Mutating a nanobody against a Coprothermobacter DUF2922 protein

The target was a DUF2922 domain-containing protein from Coprothermobacter: MVTLNLSFKTDMDKTMVLRIPDPVMDLTTQQIQEAASAIVVTGVIKSEKLGKPVQLVDANYVERTATDMLP

The starting nanobody, numbered sequentially along its chain: QVQLVETGGGLVQPGGSLRLSCTASGFTSSSGAMTWYRQAPGKQRELVAVIISVIGFRNYTDSVRGRFTISRDNTKNMVYLQMNSLKPEDTAVYYCNVLGDDSWGQGTQVTVSS

The two are predicted to dock like this:
């Protein structure tokens, strides 16, 4: 399973990570930056603990694999 | 210049459903957020939903979460708002917009009344 993880600095000087499942795998840096700017500008995301995102600080494709260890 | 046309509004009873459509023509940037706003009489325009389809991101204001669904037709510049379980407080003119554009369409009236 692959996710696109967008890490934002928040208005409380904390880090918020948005995890987007099944992402398009050939996104350019510009497309990611423009999408992140839209998230900041619209203000649709907020957390009482973390605050609101204000700046994209990292973007990664992350693959996770789980192996069942119980019958 | 972006041209926006909203359709699909109407009069419905509480608990009913409507599907709004938004056609955008002209240049739409890859910044790529399409939004729905609404404005009730005497109130400021408020964000309802956003879609950033290039990254698969969708989000909603709390008052509509779980009832409304934003979607996009990838082959056309069309965005939809499926509105279920409508309530009288959803009564408003609904507008779509491309984030960062000052152009607005005429909107489409949604009225939820017994």
């Amino acid at each position: 399973m692959v996710t696109l993880n967008l890490s934002f600095k928040t208005d409380m000087d904390k880090t918020m990570v948005l995890r987007i499942p099944d992402p398009v795998m050939d996104l350019t840096t510009q497309q990611i930056q423009e999408a992140a700017s839209a998230i900041v500008v619209t203000g649709v995301i907020k957390s009482e603990k973390l605050g609101k995102p204000v700046q994209l600080v990292d973007a990664n494709y992350v693959e996770r694999t789980a192996t069942d260890m119980l019958p | 210049q972006v041209q926006l046309v909203e359709t699909g509004g109407g009069l419905v009873q509480p608990g009913g459903s409507l599907r709004l459509s938004c056609t955008a023509s002209g240049f739409t940037s890859s910044s790529g957020a399409m939004t729905w706003y609404r404005q009730a009489p005497g109130k400021q325009r408020e964000l309802v939903a956003v879609i950033i389809s290039v990254i698969g991101f969708r989000n909603y204001t709390d008052s509509v979460r779980g009832r409304f669904t934003i979607s996009r037709d990838n082959t056309k510049n069309m965005v939809y708002l499926q509105m279920n379980s409508l309530k009288p407080e959803d009564t408003a003119v609904y507008y779509c917009n491309v984030l960062g554009d000052d152009s607005w369409g005429q909107g489409t009236q949604v009225t939820v009344s017994s």

Nothing was measured in a lab, and every structure and effect on binding here was computed.

The first candidate put phenylalanine in place of Ile55 in CDR2 and tyrosine in place of Leu99 in CDR3. The predicted effect on affinity was beneficial. Ile55 had touched the target's Leu4, Ile20 and Ala35, and the larger ring also reached Leu6, Leu27, Ile32 and Ile39, plausibly filling that hydrophobic patch better. Tyr99 traded the target's Thr42 for Glu34 and Ser37. Either mutation could have helped, and both entered the parent sequence, the best design so far.

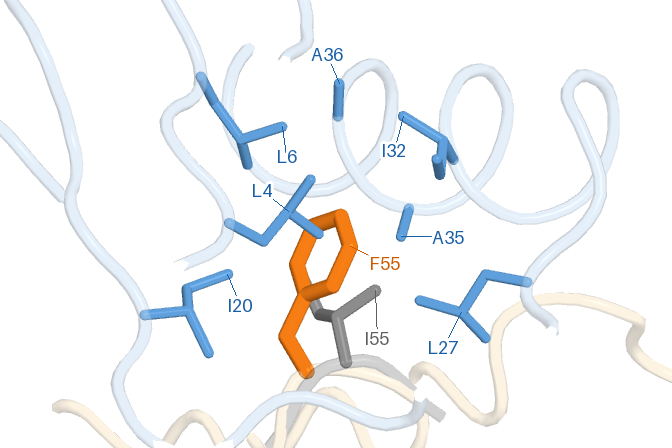
Phenylalanine (orange) in place of Ile55 (gray), with target residues including Leu4, Leu6 and Ile20 in blue. Dashes in these pictures mark polar contacts in a single prediction; the discussion ignores those that don't recur across predictions.

Next came aspartate in place of Ser29, alanine in place of both Ile52 and Val54, and glutamate in place of Tyr99. This gave a large predicted loss of affinity and no reliable pose. The alanines probably gave up hydrophobic contact with the target's Ala35, Ile39 and Leu27, while both new acids risked repelling its Glu34.

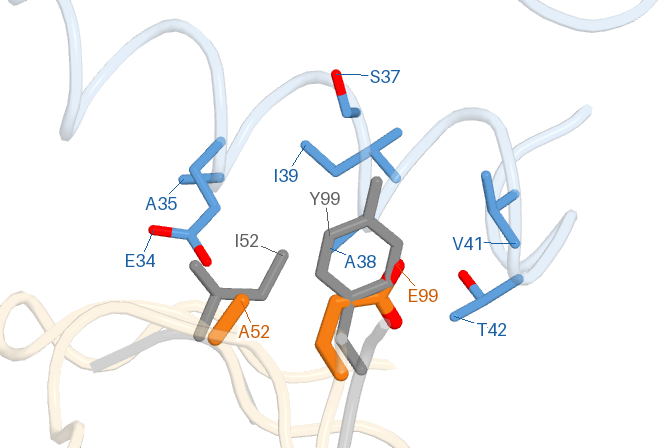
Glutamate at 99 and alanine at 52, laid onto the earlier pose beside the target's Glu34, Ala35 and Ile39.

With lysine in place of Ala33, serine in place of Thr35, and leucine in place of both Ile52 and Phe57, predicted binding worsened sharply. The complex could not be modelled with confidence. Phe57 had lain against the target's Leu18, Val44 and Ile45, which leucine might cover less well, and lysine may have crowded its Ala38.

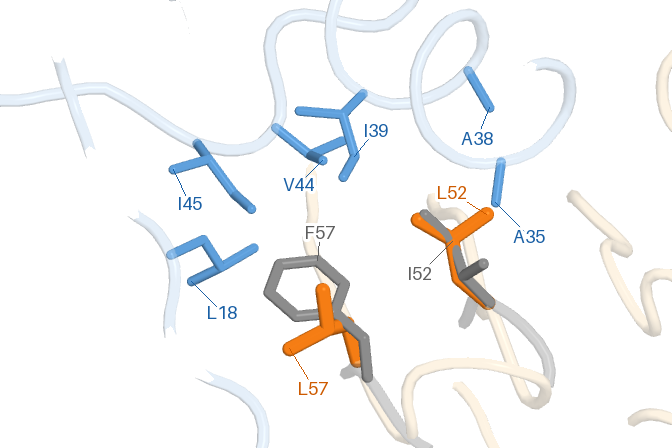
Leucines at 57 and 52 near the target's Leu18, Ile39, Val44 and Ile45.

Isoleucine in place of Val54, with leucine in place of Tyr99, had little expected effect on affinity. Ile54 added the target's Gln31 and Ala35 to its Leu27 contact, while Leu99 gave up Glu34 and Ser37 for Thr42. The changes may have offset each other, and the parent sequence stayed.

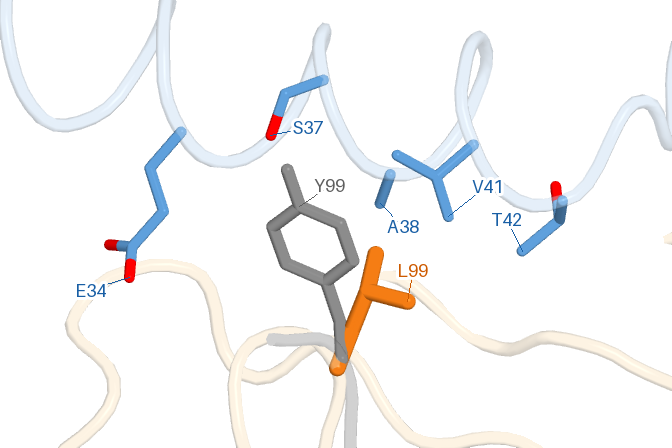
Leucine in place of Tyr99 beside the target's Ser37, Ala38 and Thr42.

Aspartate in place of Ser31, with tyrosine in place of Phe57, brought a predicted loss of affinity and left the pose uncertain. Ser31 had rested against the target's Glu34, an awkward neighbor for another acid. Tyrosine's hydroxyl may also have suited the nonpolar surroundings of position 57 poorly.

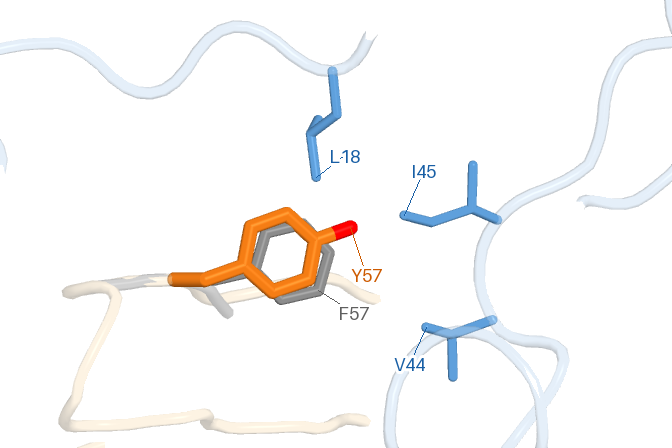
Tyrosine in place of Phe57 near the target's Leu18, Val44 and Ile45.

With tyrosine in place of Ser30 in CDR1 and leucine in place of Phe55, modelled binding improved. Tyr30 kept the backbone hydrogen bonds to the target's Gln31 and Glu34, lost serine's side-chain bond to Glu34, and both lay against and hydrogen-bonded to Gln30. Leu55 retained only the target's Ala35 from phenylalanine's broad patch. The contacts therefore pointed toward Tyr30, though neither mutation was tested alone. Both joined the parent sequence.

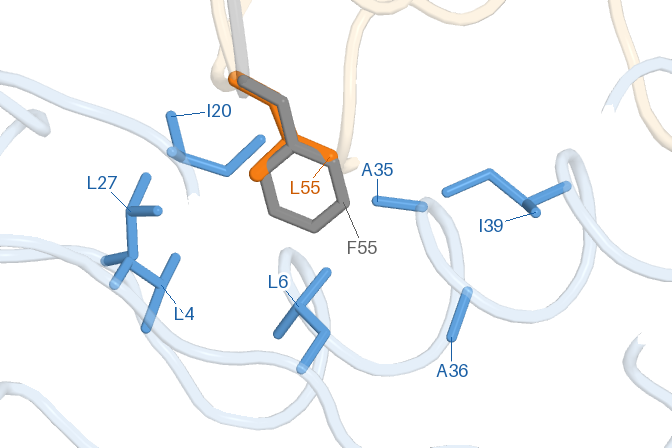
Leucine in place of Phe55 near the target's Leu6, Ile20 and Ala35.

The next candidate had serine in place of Tyr30, glycine in place of both Ser31 and Val54, and phenylalanine in place of Tyr99. The computed effect was strongly detrimental, and no dependable pose emerged. The mutations removed side chains or hydroxyls that had engaged the target's Gln30, Glu34, Leu27 and Ser37, and two glycines may have loosened the loops.

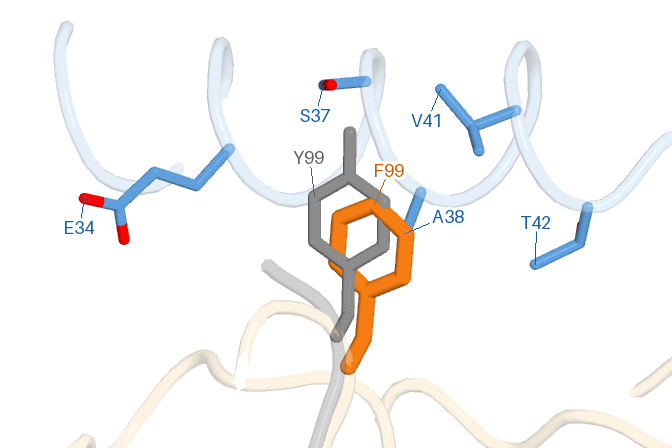
Phenylalanine in place of Tyr99 beside the target's Glu34, Ser37 and Ala38.

Alanine in place of Leu55, alone, gave a large predicted loss of affinity and no trustworthy pose. Although leucine's only steady contact had been the target's Ala35, its bulk apparently mattered, perhaps by shielding the nearby hydrophobic patch from water.

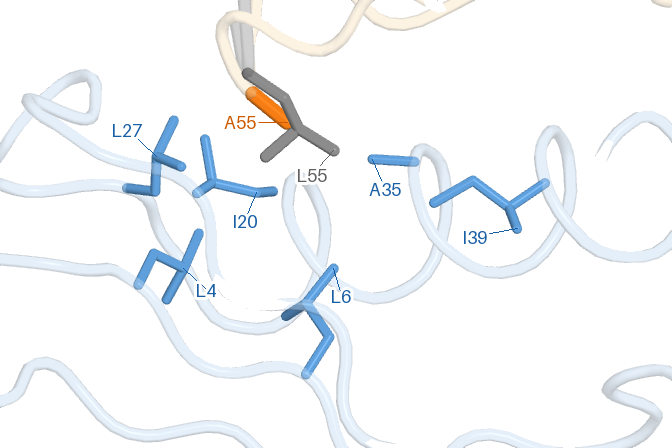
Alanine in place of Leu55 near the target's Leu6, Ile20 and Ala35.

With leucine in place of Ser29 and phenylalanine in place of Leu55, predicted binding worsened greatly. Phe55 recovered its broad patch, but Leu29 could not make serine's hydrogen bond to the target's Glu34, and the binder's Tyr30 lost its backbone bonds and its packing against Gln30. Since phenylalanine had been tolerated earlier, disruption of CDR1 seemed the likelier cause.

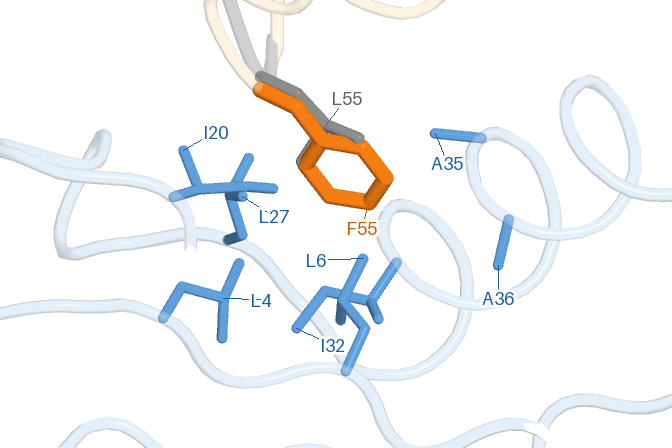
Phenylalanine in place of Leu55 among the target's Leu4, Leu6, Ile20 and Leu27.

Isoleucine in place of Leu55, with tyrosine in place of Gly100, was predicted to be strongly detrimental. Ile55 touched the target's Leu4, Ile20 and Ala35, while position 100 had no lasting contact before or after. Tyr30 lost the same interactions as in the previous candidate. Replacing a flexible glycine may have strained CDR3, but the two mutations could not be separated.

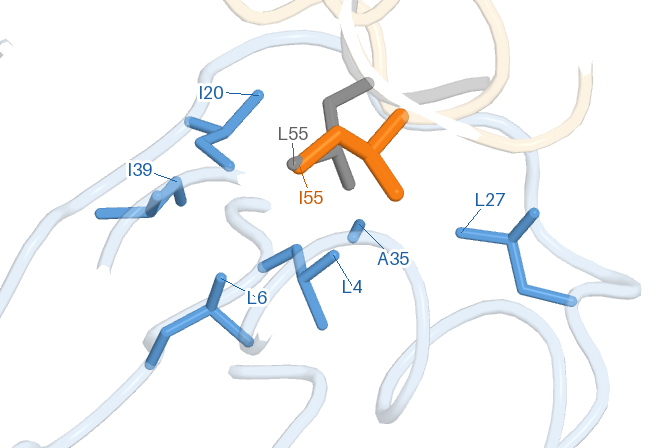
Isoleucine in place of Leu55 near the target's Leu4, Ile20 and Ala35.

Isoleucine in place of Phe57, alone, produced a predicted loss of affinity. The ring had sat firmly against the target's Leu18, Val44 and Ile45, whereas isoleucine only grazed them, and CDR1 lost hydrogen bonds to Glu34. Being hydrophobic was apparently not enough here without the ring's size and flat shape.

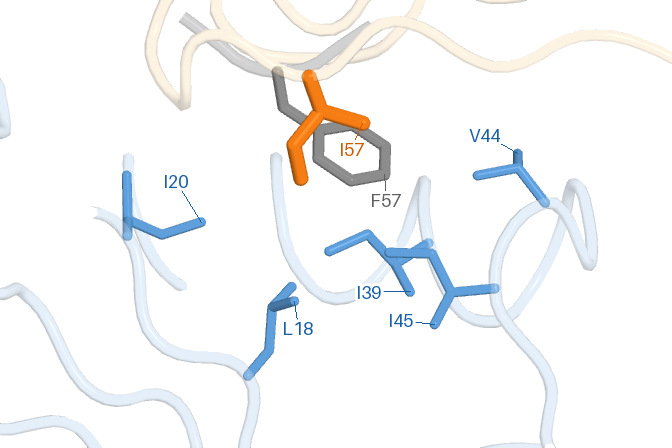
Isoleucine in place of Phe57 near the target's Leu18, Val44 and Ile45.

Another candidate put threonine in place of both Ala33 and Val54, glycine in place of Asn59, and asparagine in place of Asp101. Computed binding improved. The contacts did not explain why: position 33 still just brushed the target's Ala38, positions 54 and 59 loosened against its Leu27 and Val44, position 101 made no steady contact, and CDR1 lost some hydrogen bonds. All four mutations were carried forward.

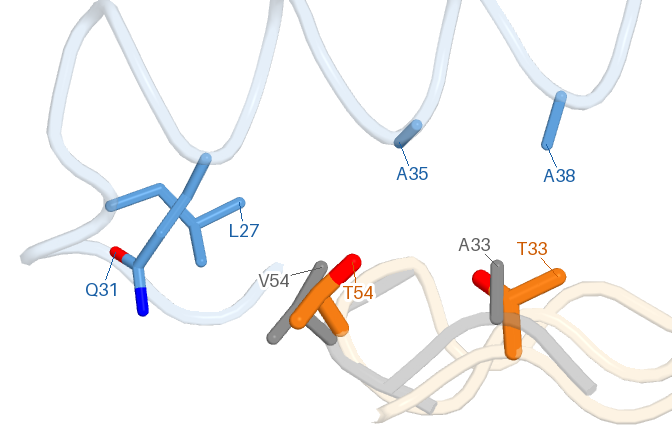
Threonines at 54 and 33 near the target's Leu27, Ala35 and Ala38.

Asparagine in place of Thr33, with histidine in place of Phe57, had a strongly detrimental predicted effect. Asn33 settled against the target's Ala38 and CDR1 regained its bonds, but His57 kept only Ile45, and the binder's Tyr99 lost its bonds to Ser37. A smaller, polar ring was probably a poor match for the nonpolar Leu18 and Val44.

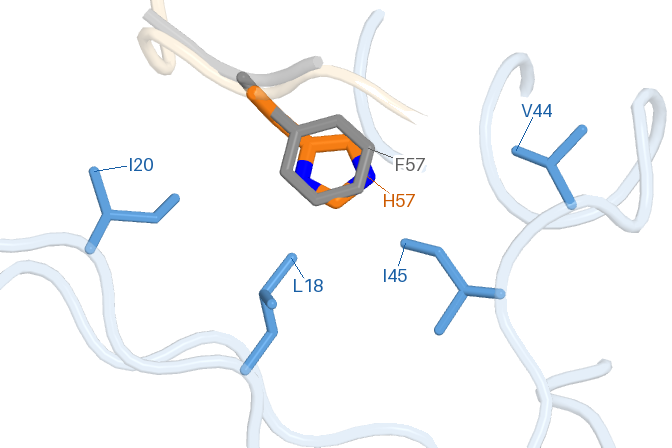
Histidine in place of Phe57 near the target's Leu18, Val44 and Ile45.

Then came alanine in place of Thr54, isoleucine in place of Leu55, asparagine in place of Gly59, and leucine in place of Tyr99. The result was a large predicted loss of affinity. Ile55 touched more of the target's hydrophobic patch and Asn59 restored contact with its Val44, but Ala54 only skimmed Leu27 and Leu99 could not hydrogen-bond to Ser37. The added contacts evidently did not compensate.

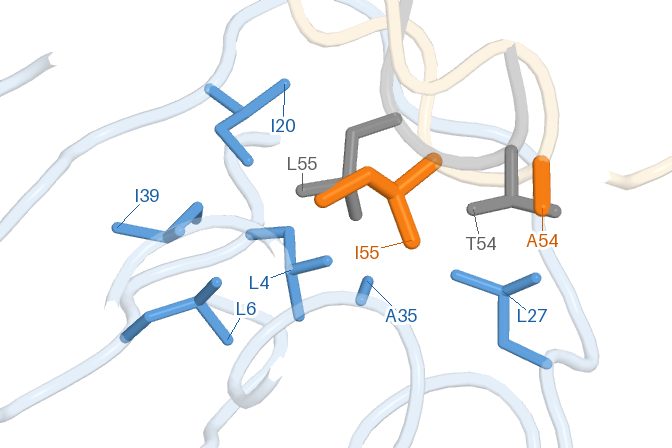
Isoleucine at 55 and alanine at 54 near the target's Leu4, Ile20 and Leu27.

With isoleucine in place of Arg58 as the only mutation, predicted binding improved. Neither residue held a contact with the target, so the effect was presumably indirect, perhaps through isoleucine's preference for an extended backbone next to Phe57. The binder's Ser29 and Tyr30 regained hydrogen bonds to the target's Glu34 and Gln31, while Tyr99 lost its contacts with Val41 and the Ser37 backbone. Ile58 entered the parent sequence.

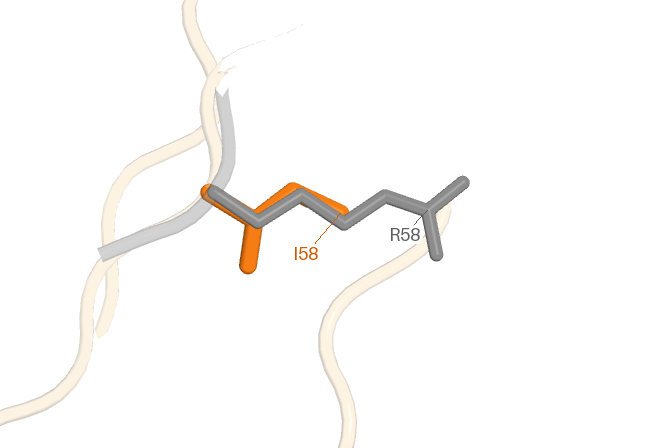
Isoleucine in place of Arg58, with no target residue close enough to be drawn.

Leucine in place of Ser31, with tryptophan in place of Ile52, was expected to be highly detrimental, and the binder could not be placed reliably. Leucine removed a hydroxyl that had bonded to the target's Glu34, and tryptophan may have been too large for isoleucine's spot against Ala35 and Ile39.

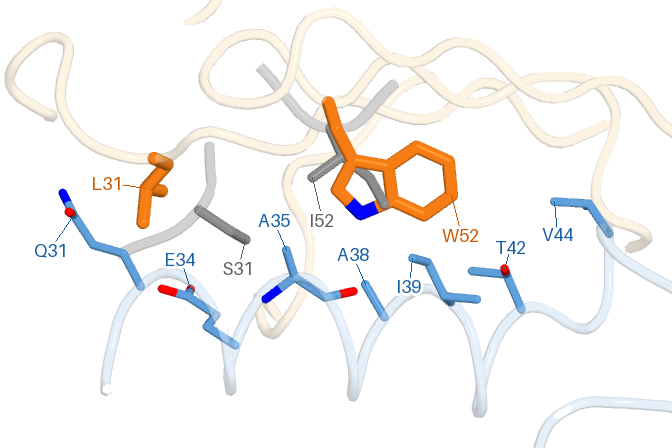
Tryptophan at 52 and leucine at 31 near the target's Glu34, Ala35 and Ile39.

Alanine in place of Thr54, with leucine in place of Tyr99, gave a predicted loss of affinity. Ala54 made only glancing contact with the target's Leu27. Leu99 touched Ala38 and Val41 but lost tyrosine's Glu34 contact and Ser37 hydrogen bond. CDR1 also shed bonds, suggesting a looser hold on the target's helix.

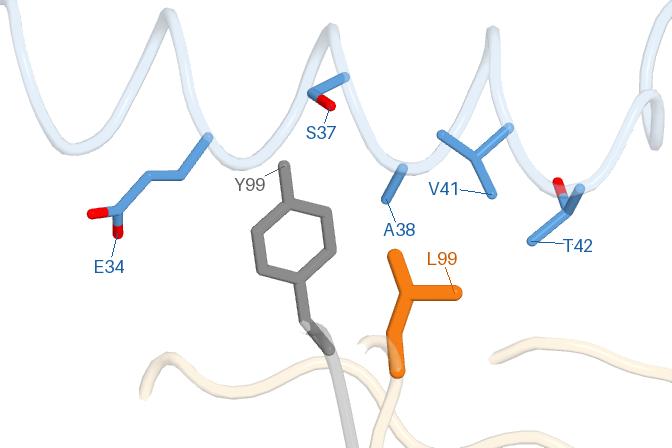
Leucine in place of Tyr99 beside the target's Ser37, Ala38 and Val41.

With serine in place of Tyr30 and leucine in place of Tyr99, modelled binding worsened. Ser30 held no contact with the target, Leu99 kept only its Ala38, and the binder's Ser29 and Ser31 lost their hydrogen bonds to Glu34. Together, the two tyrosines seemed to have steadied the loops along that helix.

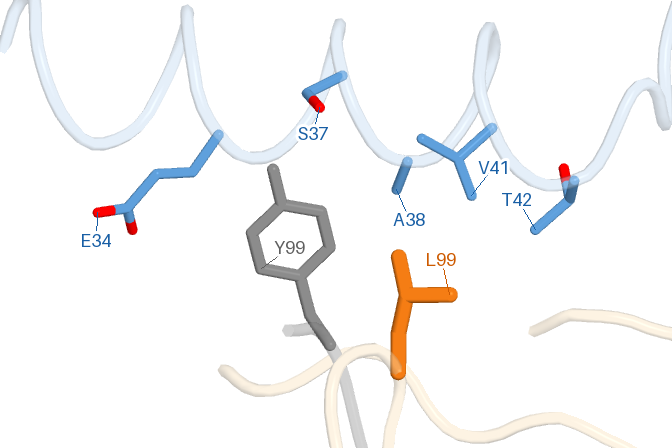
Leucine in place of Tyr99 near the target's Glu34, Ser37 and Ala38.

The best design overall was the candidate that introduced Ile58. It also carried Tyr30, Thr33, Thr54, Leu55, Gly59, Tyr99 and Asn101, had a confidently modelled interface, and was predicted to bind far better than the start.

Its sequence: QVQLVETGGGLVQPGGSLRLSCTASGFTSYSGTMTWYRQAPGKQRELVAVIISTLGFIGYTDSVRGRFTISRDNTKNMVYLQMNSLKPEDTAVYYCNVYGNDSWGQGTQVTVSS

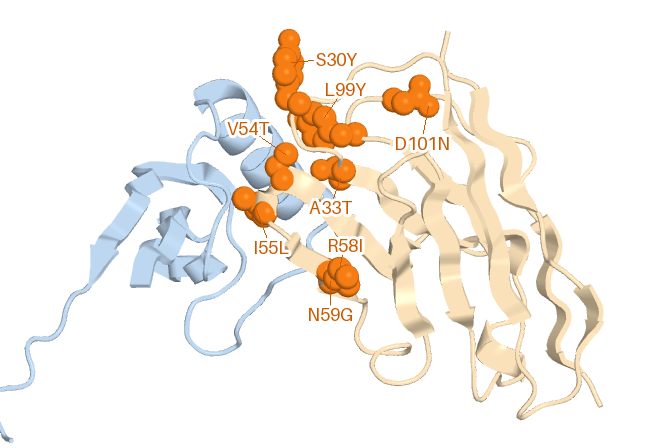
The final complex, with the target in pale blue, the binder in pale orange and the side chains that differ from the start as orange spheres.

Against this target, the predictions favored hydrogen-bonding side chains along the polar stretch of its helix: Ser29 and Ser31 at the target's Glu34, Tyr30 at its Gln30 and Gln31, and Tyr99 at its Ser37. Next to these, they favored a hydrophobic CDR2, with Ile52 against the target's Ala35 and Ile39, a substantial side chain such as leucine at 55, and Phe57 over its Leu18, Val44 and Ile45. The framework's Leu47 and CDR2's Val50 also covered the target's Val44. Position 54 tolerated valine, isoleucine or threonine beside its Leu27, and isoleucine was preferred to arginine at 58.

The predictions disfavored alanine at 55 and isoleucine at 57, each tested alone. On the weaker evidence of combined mutations, they also argued against other replacements for Phe57 or Ile52, very small residues at 54, acids near the target's Glu34, and leucine in place of Ser29 or Ser31.